Client: The target is a DUF1059 domain-containing protein from the PVC group.

Target sequence: MNATFGGRRTEREMTMSNLNVQLCPETGICSIVKADGHKIDLMPDEVNALRDAAGDQEAIRNALAEVDPDFAGGLEPGEIAQVSKRLK

Starting binder: SEEEEELSEEVEEALEELEEYARENPGTPAEEILERAREIAGLSPEEVEELREMFREPLSSIPPVRLVRYIRRWIRRRRRRRRREEEQ

Modelled complex:
């Protein structure tokens, strides 16, 4: 009885349409990958700066721009909200 | 002139050359990158220790060009913070 396995493709499409945010708990380094493959790595102090900026879309974009302006400039507001949510 | 308070033009140029070296030599050990950045920017023993403790495991897995970029951003932020503390 495995008639309930229709959602796997939907999960992949949702994941591919969203940012891939991975925080390594051992190192504190965070990787963010856009759907087009553009990737940045944030050092622990940069991750903390984003956490301190949570709820302020412009502050988050500016902090990311210090790392990679092209990455930050292309983010949609919903993607910035994802970053904030994943980092708390 | 506005960037001379954190890093001089000579130091910035030398860090750009280190970045080019790291790009051309992706196998450069992280310890070599840290030592050359120390010499270029005149890092104190305290600054070197902070960098080493921040990047223990991931230092060896970070591409050397990204390590140069991280070190430059880290130096600017740390020296800006220290200058503010001295003005108090």
């Amino acid at each position: 009885m495995n008639a309930t396995f229709g959602g796997r493709r939907t999960e992949r499409e949702m994941t591919m349409s969203n940012l891939n945010v991975q925080l390594c708990p051992e190192t504190g380094i965070c990787s963010i990958v856009k759907a087009d493959g553009h990737k940045i790595d944030l050092m622990p102090d940069e991750v903390n700066a984003l956490r301190d900026a949570a709820g302020d879309q412009e502050a988050i974009r500016n902090a990311l721009a210090e790392v990679d302006p092209d990455f930050a400039g292309g983010l949609e507001p919903g993607e910035i909200a994802q970053v904030s949510k994943r980092l708390k | 002139s506005e960037e001379e308070e954190e890093l001089s033009e000579e130091v910035e140029e030398a860090l750009e050359e280190l970045e080019e070296y790291a790009r051309e030599n992706p196998g450069t050990p992280a310890e070599e990158i840290l030592e050359r950045a120390r010499e270029i920017a005149g890092l104190s023993p305290e600054e070197v220790e902070e960098l080493r403790e921040m990047f223990r495991e991931p230092l060896s897995s970070i591409p050397p060009v990204r390590l140069v970029r991280y070190i430059r951003r880290w130096i600017r932020r740390r020296r800006r913070r220290r200058r503010r503390e001295e003005e108090q």

Consultant: All structures and binding effects here are model predictions, so experiments might show something different.

Client: Does binding go down with phenylalanine in place of the binder's Met54, methionine in place of Pro58 and leucine in place of Tyr70?

Consultant: The first two sit in helix 3, the last in helix 4; the starting design has no reliable pose to show their contacts. Yes, predicted binding goes down. The variant also lacks a reliable pose, so contacts offer no explanation.

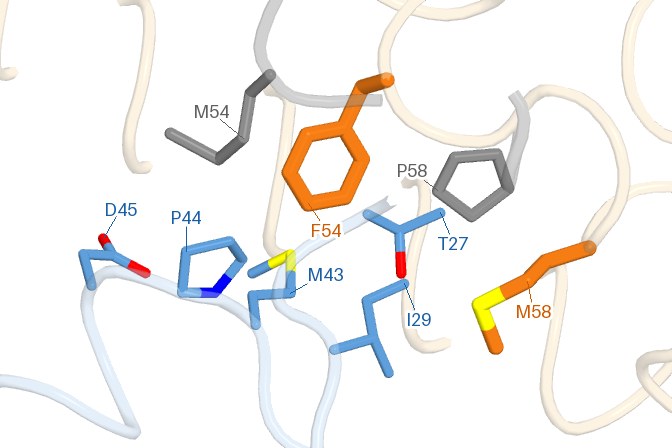
Phenylalanine and methionine in place of Met54 and Pro58, with old side chains gray, new ones orange, and target Thr27, Ile29, Met43, Pro44 and Asp45 blue. Only one of the repeated predictions is pictured each time, with dashes for its possible hydrogen bonds; the discussion ignores those that don't recur across predictions.

Client: Rate lysine in place of both Arg66 and Arg77, with tyrosine in place of Arg73, all in binder helix 4.

Consultant: Most likely harmful, by the predictions. The helix loses a positive charge, but without a settled pose the cause is unclear.

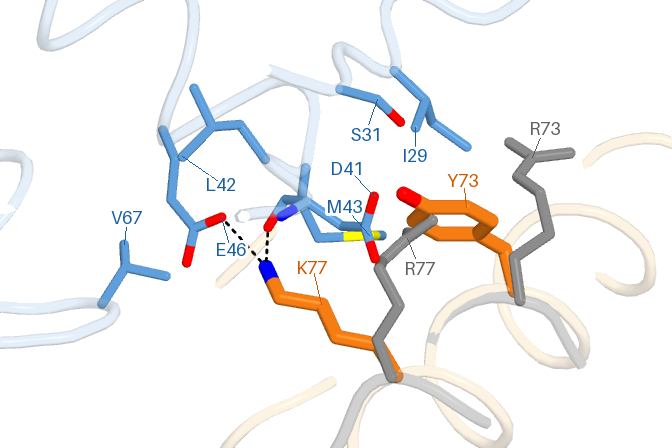
Tyrosine and lysine in place of Arg73 and Arg77, with target Asp41, Met43 and Glu46.

Client: Should I expect a boost from phenylalanine in place of both Pro58 and Leu59, in helix 3?

Consultant: No, expect about the same binding. The added aromatic rings yield no definite docking, and the starting design remains the incumbent.

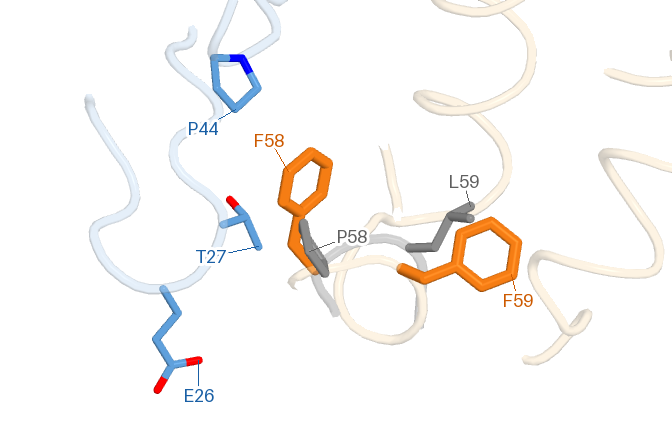
Phenylalanines in place of Pro58 and Leu59, with target Glu26, Thr27 and Pro44.

Client: What happens to affinity with alanine in place of Phe55 in helix 3 and aspartate in place of Arg73?

Consultant: Predicted affinity falls. Losing a ring or reversing a charge could be responsible, but the placement remains too uncertain to say.

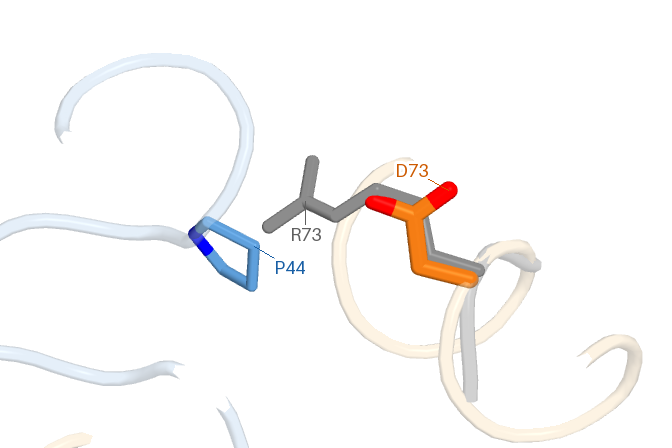
Aspartate in place of Arg73, with target Pro44.

Client: Does proline in place of Glu57 in helix 3, with leucine in place of Arg66, improve binding, or is it a liability?

Consultant: It greatly improves predicted binding, making this the incumbent. A credible pose appears, with Leu66 against target Asp41 and Pro57 making no lasting contact. Leucine may supply useful packing while proline reshapes helix 3, though neither swap can be credited alone.

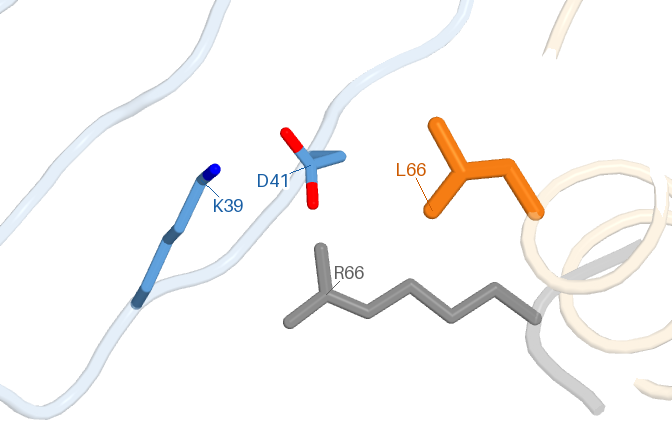
Leucine in place of Arg66, with target Lys39 and Asp41.

Client: Does binding drop with isoleucine in place of Leu59 and histidine in place of Tyr70?

Consultant: Leu59 rests on target Thr27, Ile29 and Pro44; Tyr70 meets target Met43, Asp45 and Glu46, hydrogen-bonding to Asp45. Yes, predicted binding drops sharply. The pose becomes uncertain, perhaps because altered branching and a smaller, polar ring fit these surfaces poorly.

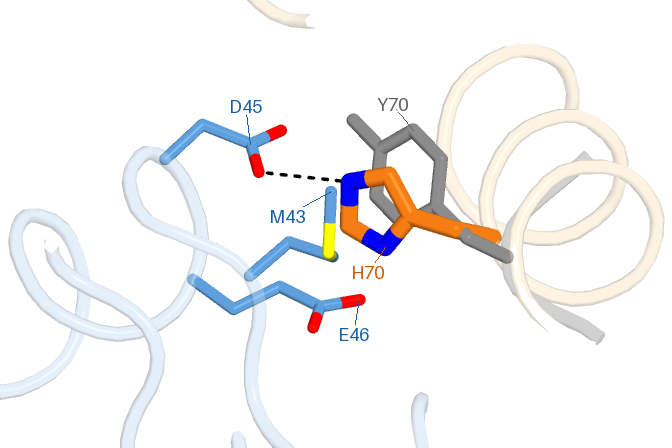
Histidine in place of Tyr70, with target Met43, Asp45 and Glu46.

Client: How would you rate histidine in place of Leu59 with glutamate in place of Arg73?

Consultant: Leu59 has that same packing, while Arg73 hydrogen-bonds to the target's Asp41 backbone, forms a salt bridge with its Glu46 and touches its Val67. Very harmful, the predictions suggest. No dependable pose survives. Glutamate may be repelled by target Glu46, though histidine could also spoil the packing.

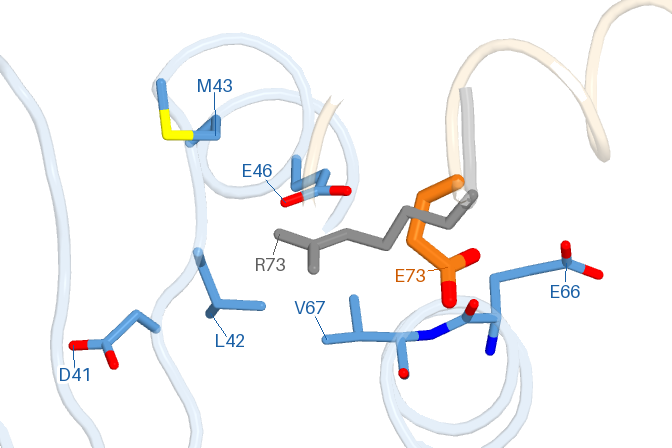
Glutamate in place of Arg73, with target Asp41, Glu46 and Val67.

Client: Is a boost likely from phenylalanine in place of both Met54 and Tyr70, plus methionine in place of Pro58?

Consultant: Met54 grazes target Asp45, Pro58 lies against target Thr27, and Tyr70 has its hydrogen bond and packing around target Asp45. Yes, a boost is predicted, and this becomes the incumbent.

The pose shifts. Phe54 covers target Met43 and Asp45, Met58 reaches target Thr27, Ile29 and Pro44, and Phe70 settles on target Ile29, Asp41, Leu42 and Met43. Binder Leu59 leaves target Ile29 and Pro44, and binder Ile62 leaves target Met43. Better coverage of this largely nonpolar patch plausibly outweighs those losses.

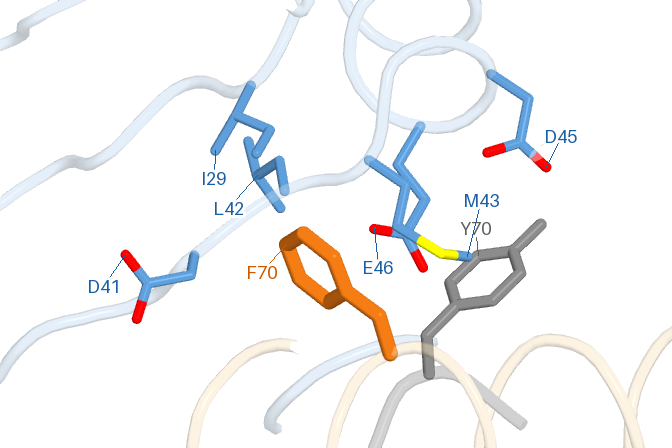
Phenylalanine in place of Tyr70, with target Ile29, Asp41, Leu42 and Met43.

Client: What do phenylalanine in place of Ile62 and histidine in place of Arg77 do to affinity?

Consultant: Ile62, in a loop, touches target Ile29; Arg77 forms salt bridges with target Asp45 and Glu46. The swaps lower computed affinity greatly, leaving no trustworthy pose. The bulkier ring may crowd the interface, and mostly neutral histidine probably pairs poorly with the acids.

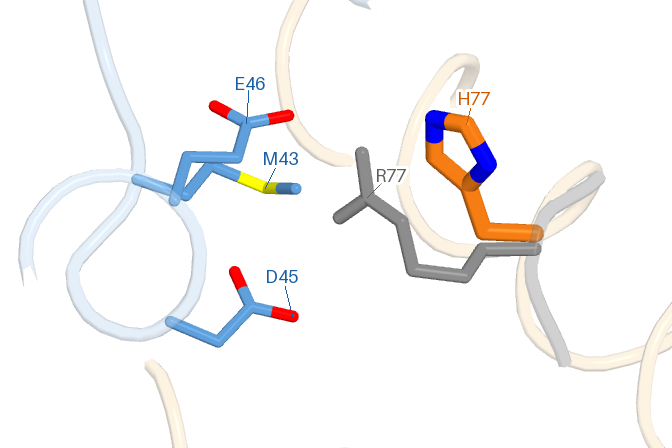
Histidine in place of Arg77, with target Met43, Asp45 and Glu46.

Client: Is tyrosine in place of Phe70 an improvement or a liability?

Consultant: Phe70 occupies the patch around target Ile29 and Leu42. The swap is a major predicted liability. Tyrosine returns to target Met43, Asp45 and Glu46, regaining its hydrogen bond; binder Ile62 touches target Met43, and binder Arg80 pairs with target Glu66. Those gains do not compensate, probably because the hydroxyl is costly to bury and draws the ring off its patch. This variant isolates the importance of Phe70.

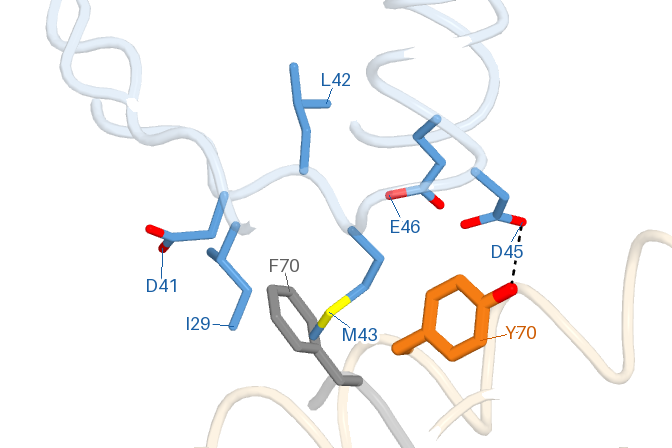
Tyrosine in place of Phe70, with target Ile29, Met43, Asp45 and Glu46.

Client: Does binding decline with glutamine in place of Phe70 and proline in place of Arg73?

Consultant: Phe70 covers that patch, and Arg73 holds target Asp41, Glu46 and Val67. Yes, modelled binding declines steeply, and the docking becomes unclear. Lost packing, lost charge and a proline disrupting helix 4 could all contribute.

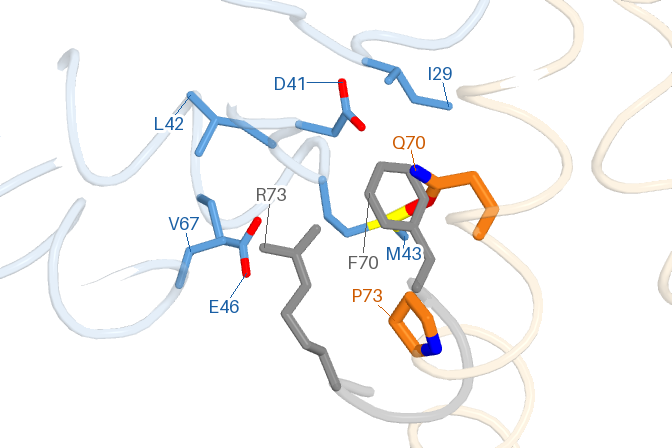
Glutamine and proline in place of Phe70 and Arg73, with target Ile29, Asp41 and Glu46.

Client: Rate lysine in place of Arg77 on its own.

Consultant: Arg77 bridges target Asp45 and Glu46 and also presses against the latter. Beneficial, by the predictions, so this is the new incumbent. Lysine keeps both salt bridges without that packing. The contacts do not explain the gain, though a slimmer charged tip may fit more easily.

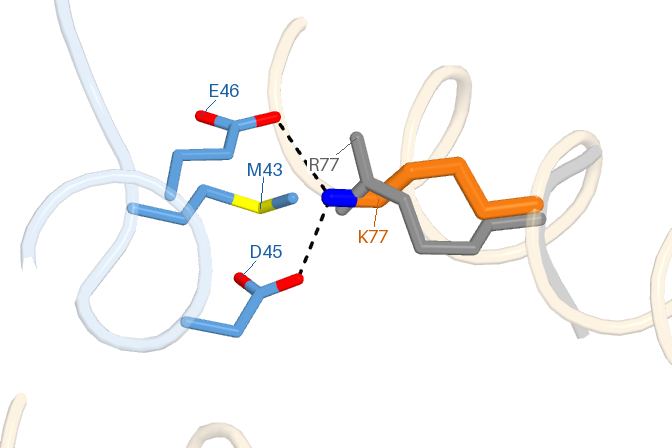
Lysine in place of Arg77, with target Met43, Asp45 and Glu46.

Client: Should I expect leucine in place of Met58 to boost binding?

Consultant: Met58 now lies on target Ile29 and Pro44. No, expect a decline. Leucine touches both and adds target Thr27, but binder Phe54 loses its contact with target Pro44. The branched side chain may accommodate its neighbour less well than flexible methionine.

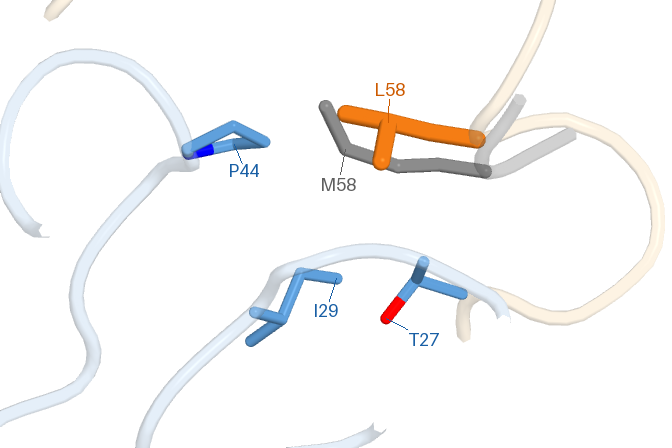
Leucine in place of Met58, with target Thr27, Ile29 and Pro44.

Client: How does affinity respond to arginine in place of Glu13, alanine in place of Val65 and glutamine in place of Lys77?

Consultant: Glu13 in helix 1 and Val65 in helix 4 make no persistent target contact, whereas Lys77 bridges the two acids. Predicted affinity goes down. Glutamine only hydrogen-bonds to target Glu46, although binder Arg69 gains a salt bridge to target Asp41. Losing lysine's charge is the likeliest cause, but the other swaps could matter.

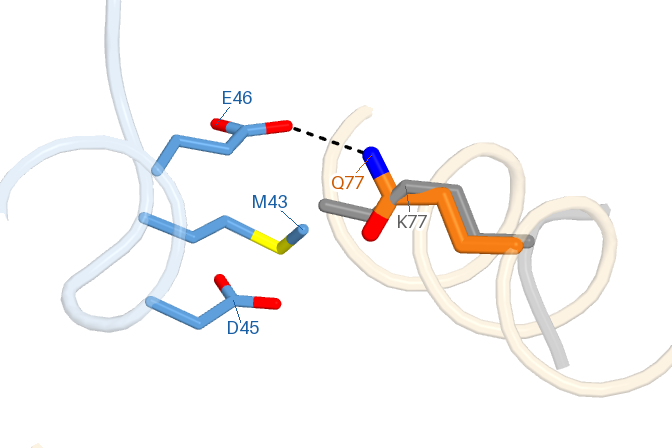
Glutamine in place of Lys77, with target Met43, Asp45 and Glu46.

Client: Does lysine in place of both Gly42 and Ser61, with alanine in place of Val68, help or hurt?

Consultant: Of the binder's loop residues Gly42 and Ser61 and its helix 4 residue Val68, only Ser61 brushes the target, at Thr27. Neither: the variant is predicted to be neutral, and the incumbent stays. Lys61 lies against target Glu26 and Thr27, forming a salt bridge with Glu26. Binder Met58, Arg69 and Arg73 gain contacts with target Thr27, Asp41 and Met43 respectively, without evident benefit.

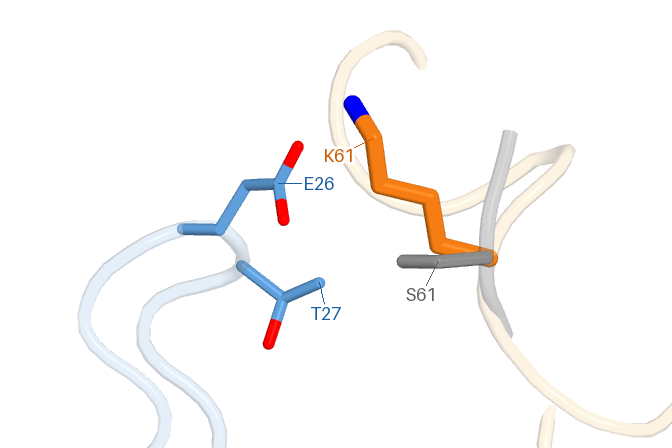
Lysine in place of Ser61, with target Glu26 and Thr27.

Client: Does binding go down with leucine in place of Phe70?

Consultant: Phe70 spans target Ile29, Asp41, Leu42 and Met43. Yes, computed binding goes down. Leucine keeps target Ile29 and Met43, and binder Met58 picks up target Thr27, but the smaller side chain seems unable to reach the target's strand at Asp41 and Leu42.

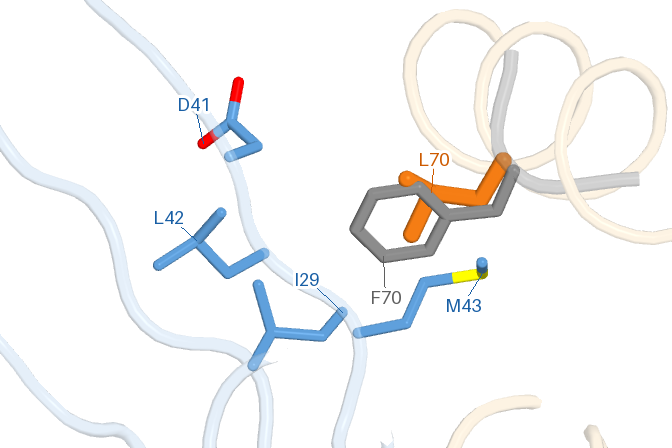
Leucine in place of Phe70, with target Ile29, Asp41, Leu42 and Met43.

Client: Should I expect a boost from lysine in place of Ser61 alone?

Consultant: Ser61 only skims target Thr27. No, expect no real change. Lysine rests on that threonine and pairs with target Glu26, but a salt bridge between loops may scarcely repay the cost of shedding water and losing mobility.

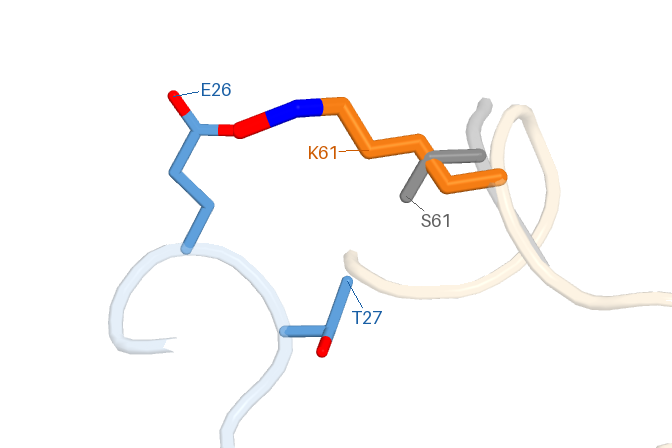
Lysine in place of Ser61, with target Glu26 and Thr27.

Client: Which design comes out best?

Consultant: The incumbent carrying Phe54, Pro57, Met58, Leu66, Phe70 and Lys77, predicted to bind far better than the start.

Final binder: SEEEEELSEEVEEALEELEEYARENPGTPAEEILERAREIAGLSPEEVEELREFFRPMLSSIPPVLLVRFIRRWIRKRRRRRRREEEQ

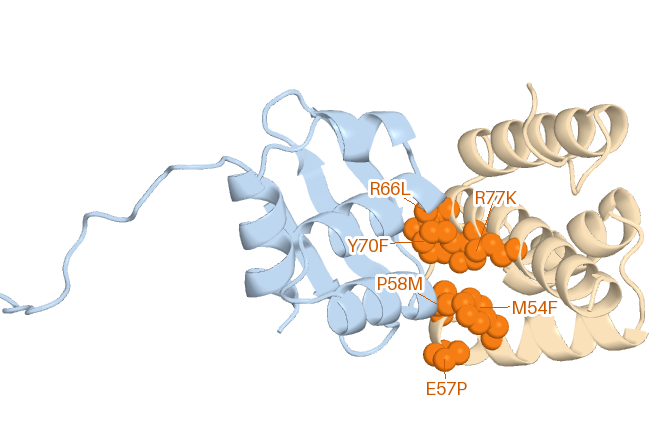
The final complex, with the target pale blue, the binder pale orange and side chains changed from the start as orange spheres.

Client: What does this target want from a binder?

Consultant: The predictions favor nonpolar packing around target Ile29, Met43 and Pro44, flanked by positive charge. On the binder, that means phenylalanine at 70 and flexible methionine at 58. In support, the aromatic Phe54, Phe55 and Trp74 surround target Met43, Ile62 touches target Ile29, and Leu66 meets target Asp41, though none of these is tested alone. Arginine at 73 suits the target's Asp41 backbone and Glu46, and lysine at 77 suits its Asp45 and Glu46.

The predictions argue against tyrosine or leucine at binder position 70 and leucine at 58. Combined swaps also caution against removing the positive charge at 73 or 77, while an extra salt bridge to target Glu26 brings no expected gain.